# Substitutions in a minibinder against a DUF1844 domain-containing protein

The target is a bacterial DUF1844 domain-containing protein.

Target sequence: MNRPLDLRDLVALLVTQALVALGELPDPRSNQQQMDLDAARLAIDLLDVLEQRTRAARSDEEERILLGSLAELRLAYVRVRDAASSAPQPSEGMRG

Starting binder sequence: MSSSARKEFLAFLLESLPNLQKIYAYDFEEALSRALSNGDDDDDIKEIVDDFKGYEKFFKEFRKFLKEKLKQ

Modelled complex:
């Protein structure tokens, strides 16, 4: 039997949106890979809000998932931003 | 950042894929059912079906991406 949706699935959804926006994954609707750092930052900021608002009522596993996901996405954001700044051209194109 | 923490994050995503796929499929199934009931034209229905094929491909690629990252 499938488990009901819970906080873990909200986290996974936001992580997925961030990875797509970072260009690490193709967009699921267009199948095109595009980097959009503003959209990536938005997804990370929403996950940060979720982490803050759940502090009073979450399990140890949920806490590890929230904090671990934020840490990984923030590192990925910096890596992608820095790689884009080092590239020889400003790019509208996809790539993470 | 530890290698264990990164592997835990990747495993979490891999374990989450079935529920994520259901979330994406649920919205598609609702859109398709509504379009068919309303008699929307073939071009609109084709766009919905193509979106669903894109979602299936996306999740195959996402699973592959996660498995490859876990091997590093």
């Amino acid at each position: 039997m499938n488990r009901p949706l819970d906080l873990r699935d909200l986290v996974a959804l936001l992580v997925t949106q961030a990875l797509v926006a970072l260009g690490e994954l193709p967009d699921p609707r267009s199948n095109q890979q595009q980097m959009d750092l503003d959209a990536a930052r938005l997804a990370i900021d929403l996950l940060d809000v979720l982490e803050q608002r759940t502090r009073a009522a979450r399990s140890d596993e949920e806490e590890r998932i929230l904090l671990g996901s934020l840490a990984e996405l923030r590192l990925a954001y910096v890596r992608v931003r820095d790689a884009a700044s080092s590239a020889p051209q400003p790019s509208e194109g996809m790539r993470g | 950042m530890s290698s264990s923490a990164r592997k835990e994050f990747l495993a979490f995503l891999l374990e989450s894929l079935p529920n994520l796929q259901k979330i994406y499929a649920y919205d598609f199934e609702e859109a398709l059912s509504r379009a068919l009931s309303n008699g929307d034209d073939d071009d609109d229905i084709k766009e919905i079906v193509d979106d669903f094929k894109g979602y299936e491909k996306f999740f195959k690629e996402f699973r592959k991406f996660l498995k490859e990252k876990l091997k590093q």

All structures here are computed, and every verdict on binding comes from a prediction of the interface rather than a measurement.

## Phe12His, Glu61Lys and Phe65Glu

Per the model, Phe12His, Glu61Lys and Phe65Glu together probably lower affinity. Phe12, in the binder's first helix, lies against the target's Arg8, Val11, Ala12 and Ile65, while histidine keeps only Ile65. In the second helix, Lys61 reaches target Pro26, but Glu65 only grazes target Leu25. Lost nonpolar packing may outweigh new hydrogen bonds from binder Ser16. The starting design remains the template for further substitutions.

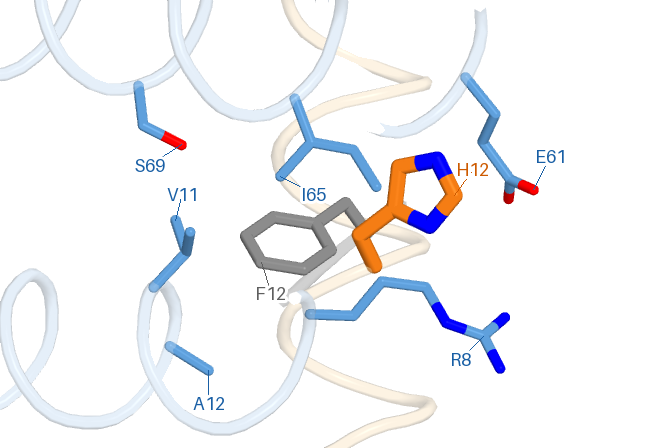
Phe12His, with the old side chain gray, the new one orange, and target residues including Arg8, Val11, Ala12 and Ile65 blue. Dashes in these pictures mark polar contacts in a single prediction; the description keeps to bonds found in a majority of the models.

## Tyr55Phe

Checked in silico, Tyr55Phe looks like a wash. Either ring rests on the target's Pro28 and Arg29, so the hydroxyl seems dispensable. Binder Asp51 loses its salt bridge to Arg29 without apparent cost. Tyr55 stays.

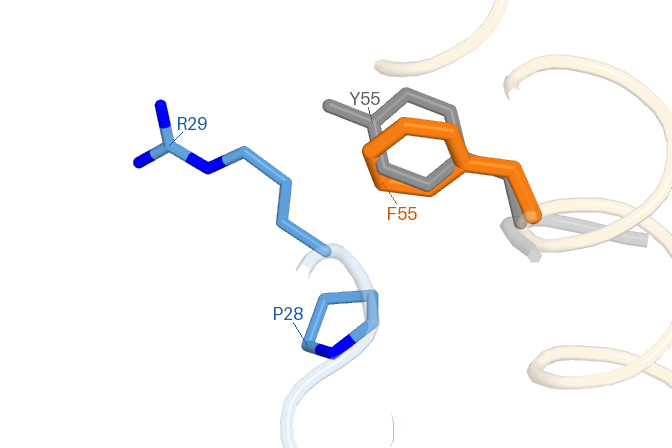
Tyr55Phe with target Pro28 and Arg29.

## Asp27Gln

With Asp27Gln, the predicted complex seems more tightly bound. Neither side chain holds a steady contact with the target, so the contacts offer no explanation. Glutamine suits a helix better than aspartate and may steady the first helix. This design becomes the template.

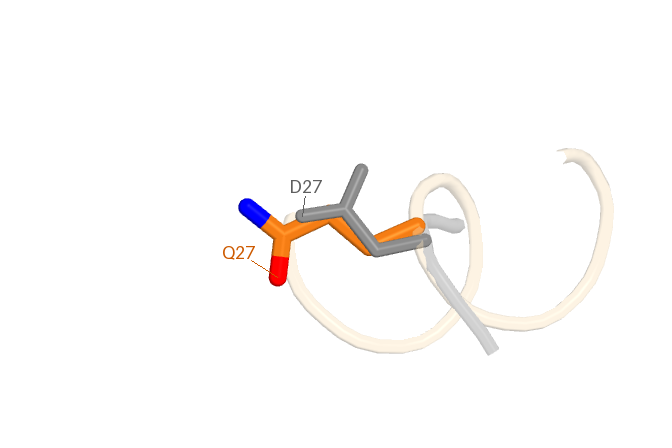
Asp27Gln, with no target residue close enough to draw.

## Phe65Met

From what the model says, Phe65Met likely has no effect on binding. Methionine gives up the ring's contact with target Glu24 but still covers Leu25, which may be all this position needs. The template keeps Phe65.

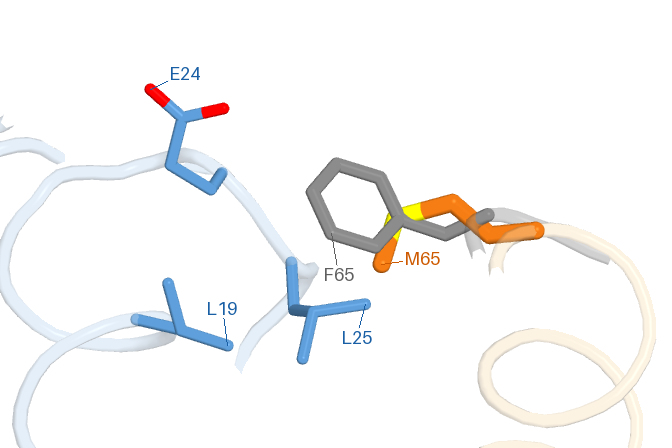
Phe65Met with target Leu19, Glu24 and Leu25.

## Leu20Met, Tyr55Ile and Phe62Ile

Leu20Met, Tyr55Ile and Phe62Ile probably cut modelled affinity sharply and are dropped. Met20 preserves contact with the target's Ala12 and Leu13, and Ile55 shifts from target Pro28 to Arg29. Phe62 spans target Thr16, Leu19 and Leu25, whereas the shorter isoleucine reaches only Leu25. That loss is a plausible cause, though it is not isolated.

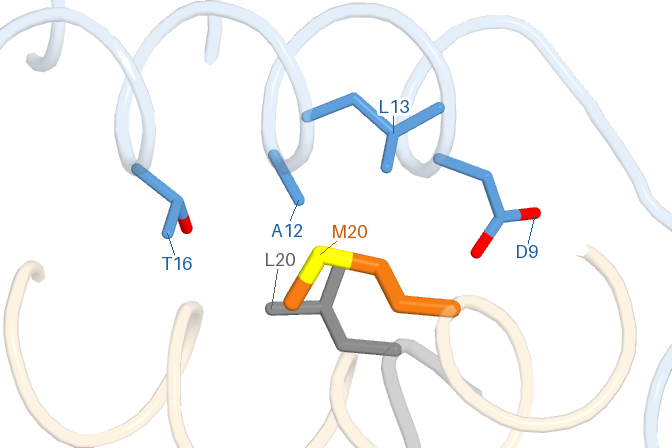
Leu20Met with target Asp9, Ala12, Leu13 and Thr16.

## Leu20Lys

In silico, Leu20Lys looks like a major downgrade, so leucine stays. It normally sits on the target's Ala12 and Leu13, and with lysine the model cannot place the binder reliably. Burying a charge against those nonpolar side chains is presumably too costly.

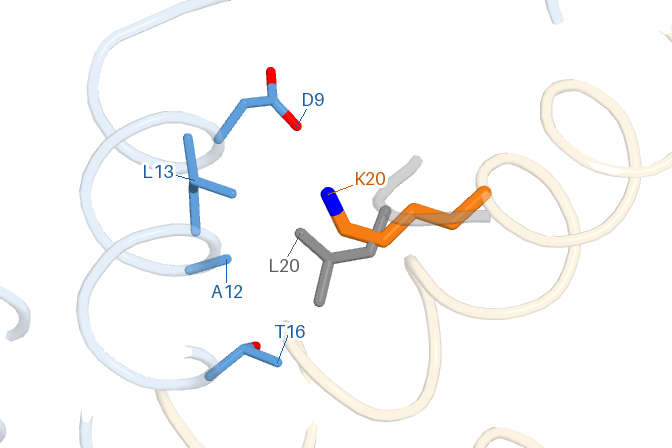
Leu20Lys with target Asp9, Ala12, Leu13 and Thr16.

## Phe12Leu, Lys57Met and Phe62Met

With Phe12Leu, Lys57Met and Phe62Met, the computed complex seems far more loosely bound. Leu12 touches the target's Glu61 and Ile65 but abandons Arg8, Val11 and Ala12. Met57 loses the lysine's contact with target Asn31, while Met62 retains the phenylalanine's partners. I suspect position 12, since histidine sheds the same contacts, but neither design changes it alone. The template stands.

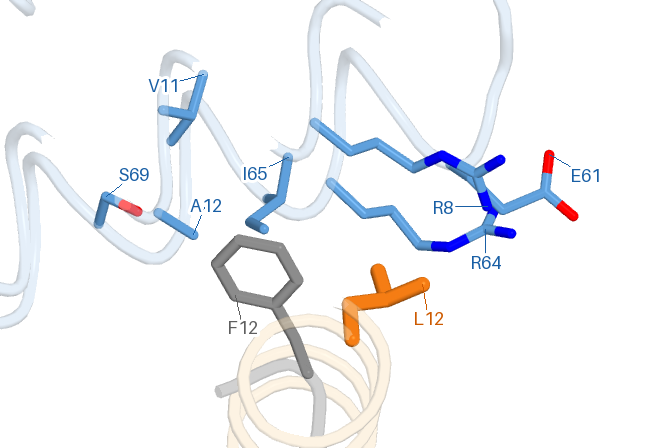
Phe12Leu with target residues including Arg8, Val11, Ala12, Glu61 and Ile65.

## Pro18Ala

The model says Pro18Ala likely diminishes binding greatly, and it finds no convincing arrangement of the complex. Pro18 has no steady target contact to account for this. It may bend the first helix so that Asn19 and Leu20 meet the target, and it is retained.

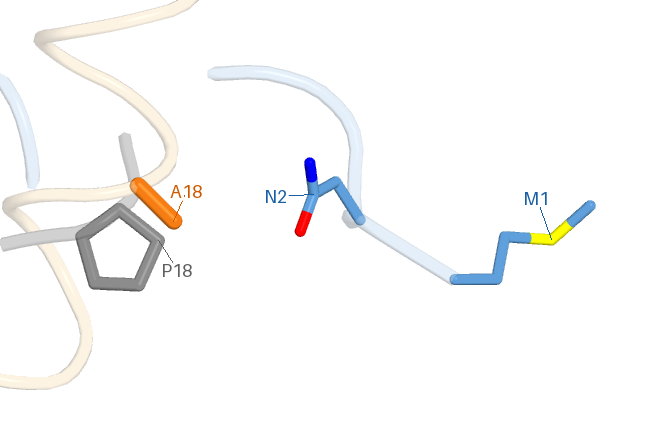
Pro18Ala with target Met1 and Asn2.

## Arg6Thr, Lys22Arg and Tyr24Ala

Per the model, Arg6Thr, Lys22Arg and Tyr24Ala together probably boost affinity. Thr6 gives up a salt bridge to target Glu72 but also removes a positive charge near target Arg79. Arg22 hydrogen-bonds to the backbone of target Arg3, where the template's lysine makes no steady contact. Ala24 relinquishes target Leu13. The new hydrogen bond may help, but the credit cannot be divided. All three substitutions enter the template.

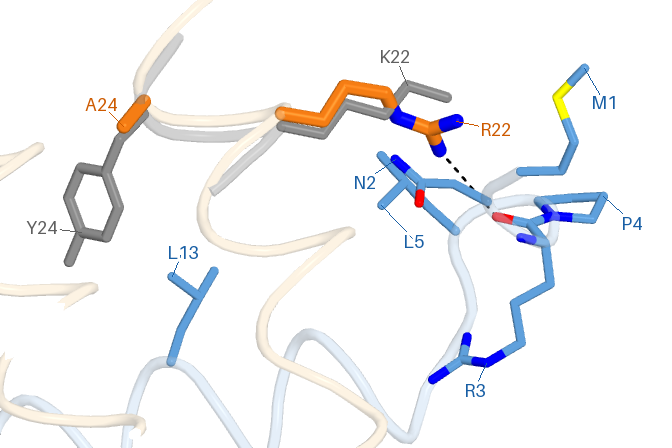
Lys22Arg and Tyr24Ala with target residues including Arg3, Leu5 and Leu13.

## Ala24Lys, Phe28Leu and Phe65Trp

Checked computationally, Ala24Lys, Phe28Leu and Phe65Trp look about neutral. Binder positions 24 and 28 make no steady target contact before or after. Trp65 adds target Leu19 to its packing on Leu25, while binder Tyr55 loses target Arg29. Extra bulk brings no evident reward, and none is kept.

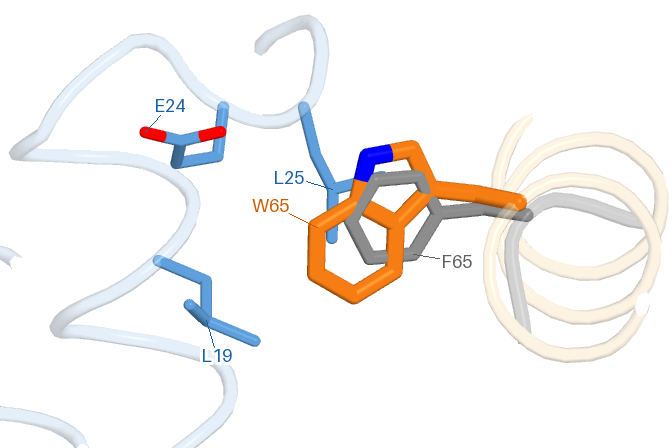
Phe65Trp with target Leu19, Glu24 and Leu25.

## Phe9Asp

With Phe9Asp, the predicted complex seems much looser, and the binder's placement becomes uncertain. Phe9 lies across the target's Val15, Ser69 and Glu72. Aspartate probably fails to cover the valine and brings a negative charge close to the glutamate. Phe9 stays.

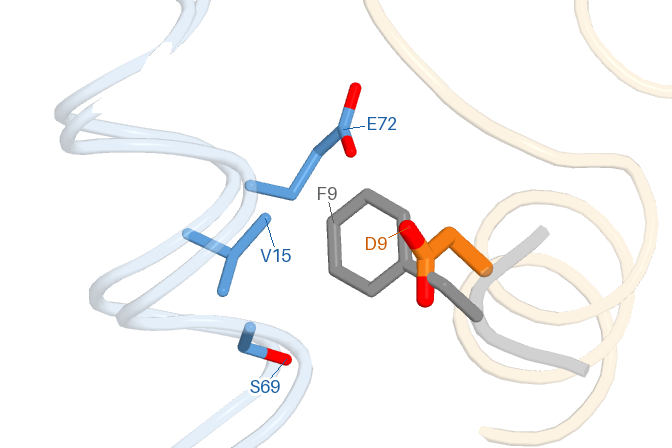
Phe9Asp with target Val15, Ser69 and Glu72.

## Asn19Phe, Phe62Gly and Phe65Leu

By the model's account, Asn19Phe, Phe62Gly and Phe65Leu likely weaken binding severely, leaving no dependable pose. Asn19 hydrogen-bonds to target Asp9 and the Arg3 backbone, which a phenyl ring cannot do. Gly62 removes the side chain covering target Thr16, Leu19 and Leu25. Either could suffice, while leucine in place of Phe65, over target Leu25, seems milder. All are discarded.

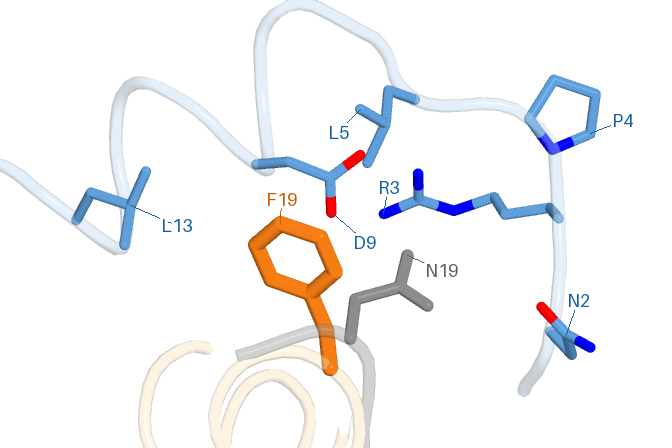
Asn19Phe with target residues including Arg3, Leu5 and Asp9.

## Asn19Lys

Asn19Lys alone probably lowers predicted affinity steeply, with no credible docking. Lysine might seem a natural partner for target Asp9, but it is longer and can only donate hydrogen bonds. It presumably cannot match the amide's fit between Asp9 and the Arg3 backbone. The template is unchanged.

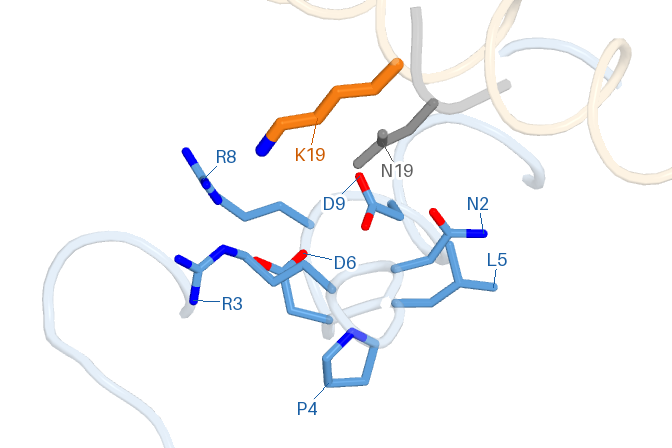
Asn19Lys with target residues including Arg3, Leu5 and Asp9.

## Thr6Arg

In silico, the reversion Thr6Arg makes little difference, so Thr6 stays. Arginine rests against target Glu72, which threonine only brushes, and binder Lys57 regains target Asn31. This suggests that the earlier predicted gain owes more to Lys22Arg, Tyr24Ala or both.

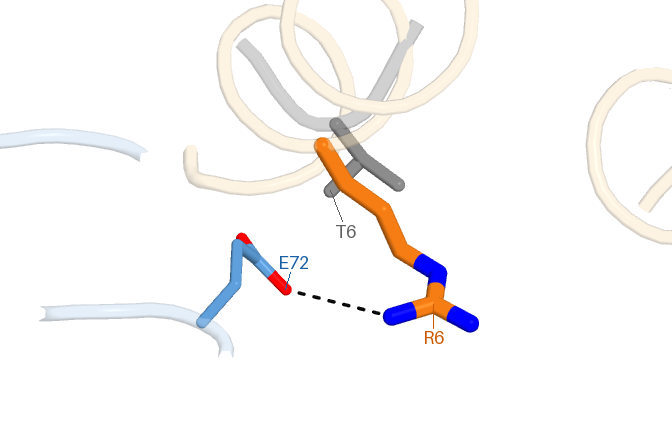
Thr6Arg with target Glu72.

## Leu13Val, Gln21Ala and Lys46Gln

With Leu13Val, Gln21Ala and Lys46Gln, the modelled complex seems far weaker and has no well-defined pose. Of the original residues, only binder Leu13 steadily touches the target, at Ala12 and Val15. Valine is shorter and less suited to a helix, making it the likeliest cause, though an unproven one. None carries forward.

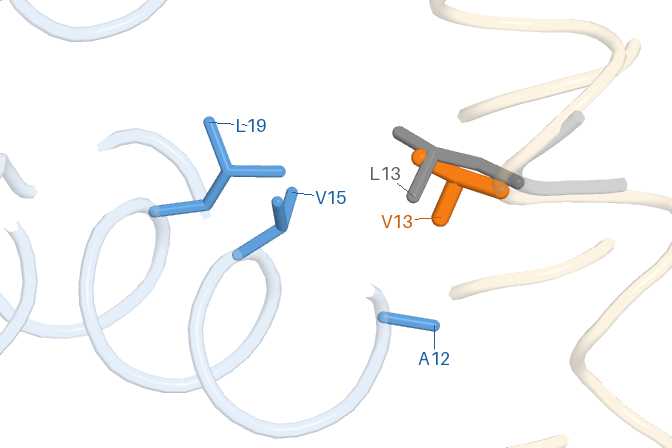
Leu13Val with target Ala12, Val15 and Leu19.

## Phe9Gln

From what the model says, Phe9Gln likely diminishes binding substantially. Glutamine touches target Gly68 and hydrogen-bonds to Ser69, but loses Val15 and Glu72. Since a neutral polar residue fares poorly, as aspartate does, the missing nonpolar ring is probably the shared problem. Phe9 remains.

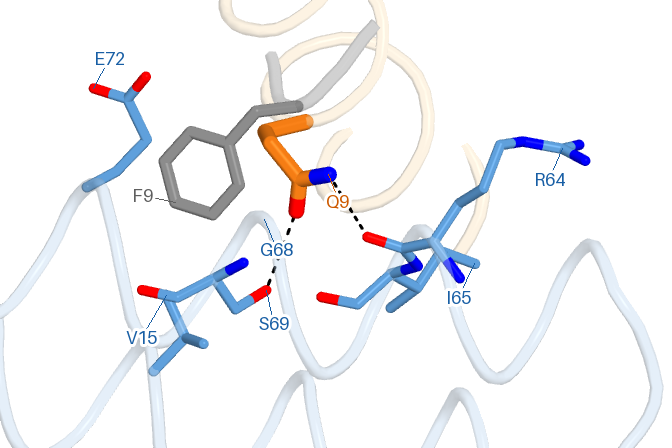
Phe9Gln with target residues including Val15, Gly68, Ser69 and Glu72.

## Asn19Leu

Per the model, Asn19Leu probably lowers affinity drastically, and the binder has no reliable position. Leucine is close to asparagine in size but cannot hydrogen-bond to target Asp9 or the Arg3 backbone. With the lysine result, this suggests that both polarity and geometry matter. Asn19 is kept.

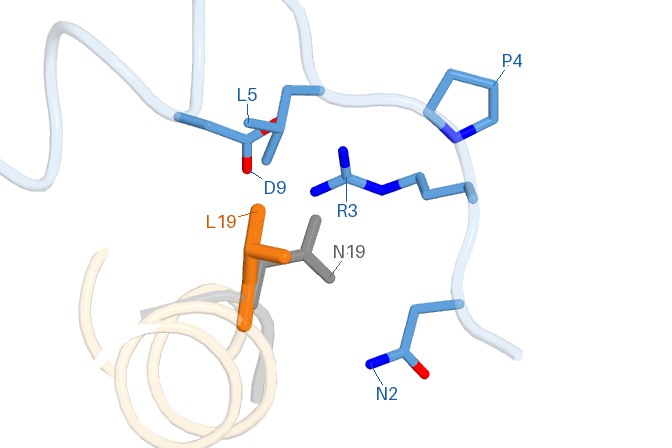
Asn19Leu with target residues including Arg3, Leu5 and Asp9.

## Leu10Tyr

Checked in silico, Leu10Tyr looks like an upgrade and joins the template. Neither residue steadily contacts the target, although binder Thr6 now settles against target Glu72. A small adjustment of the first helix is possible, but the contacts do not establish the cause.

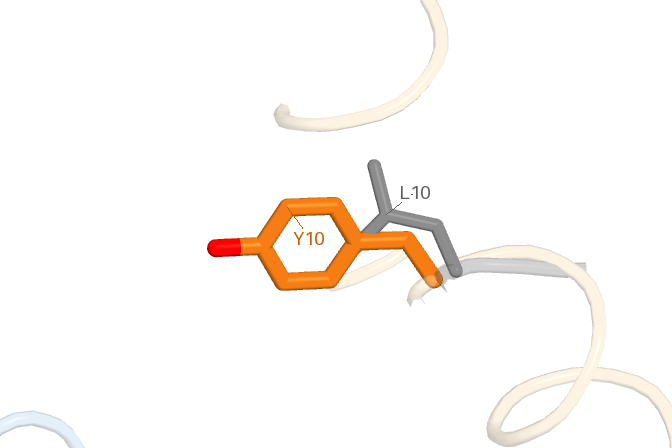
Leu10Tyr, with no target residue near enough to show.

## The resulting design

The best design carries Arg6Thr, Leu10Tyr, Lys22Arg, Tyr24Ala and Asp27Gln. It is predicted to bind far better than the starting design, with a confidently modelled interface.

Final binder sequence: MSSSATKEFYAFLLESLPNLQRIAAYQFEEALSRALSNGDDDDDIKEIVDDFKGYEKFFKEFRKFLKEKLKQ

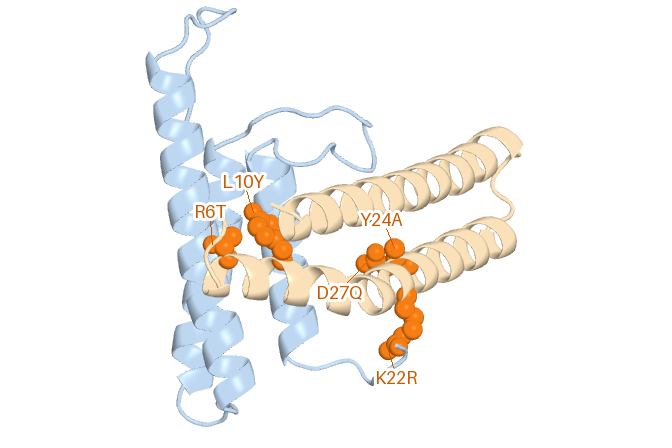
The final complex, with the target pale blue, the binder pale orange and side chains that differ from the start as orange spheres.

## What this target wants from a binder

The predictions favor a nonpolar face on the binder's first helix: Phe9 over target Val15, and Leu20 over target Ala12 and Leu13. Binder Phe12 and Leu13 also appear worth keeping, although they are only changed alongside other residues. At the target's N-terminal end, the model prefers the compact amide of Asn19, bonded to Asp9 and the Arg3 backbone. Arg22 may reinforce it.

On the second helix, Phe58, which is never varied, and Phe62 cover the target from Thr16 into the loop around Leu25. Position 55 accepts tyrosine or phenylalanine, and position 65 tolerates other large nonpolar residues.

The predictions argue against polar residues at 9, a charge at 20, replacing Asn19 or Pro18, and probably smaller side chains at 12, 13 and 62. They also favor Tyr10 and Gln27, so positions without steady target contacts deserve attention too.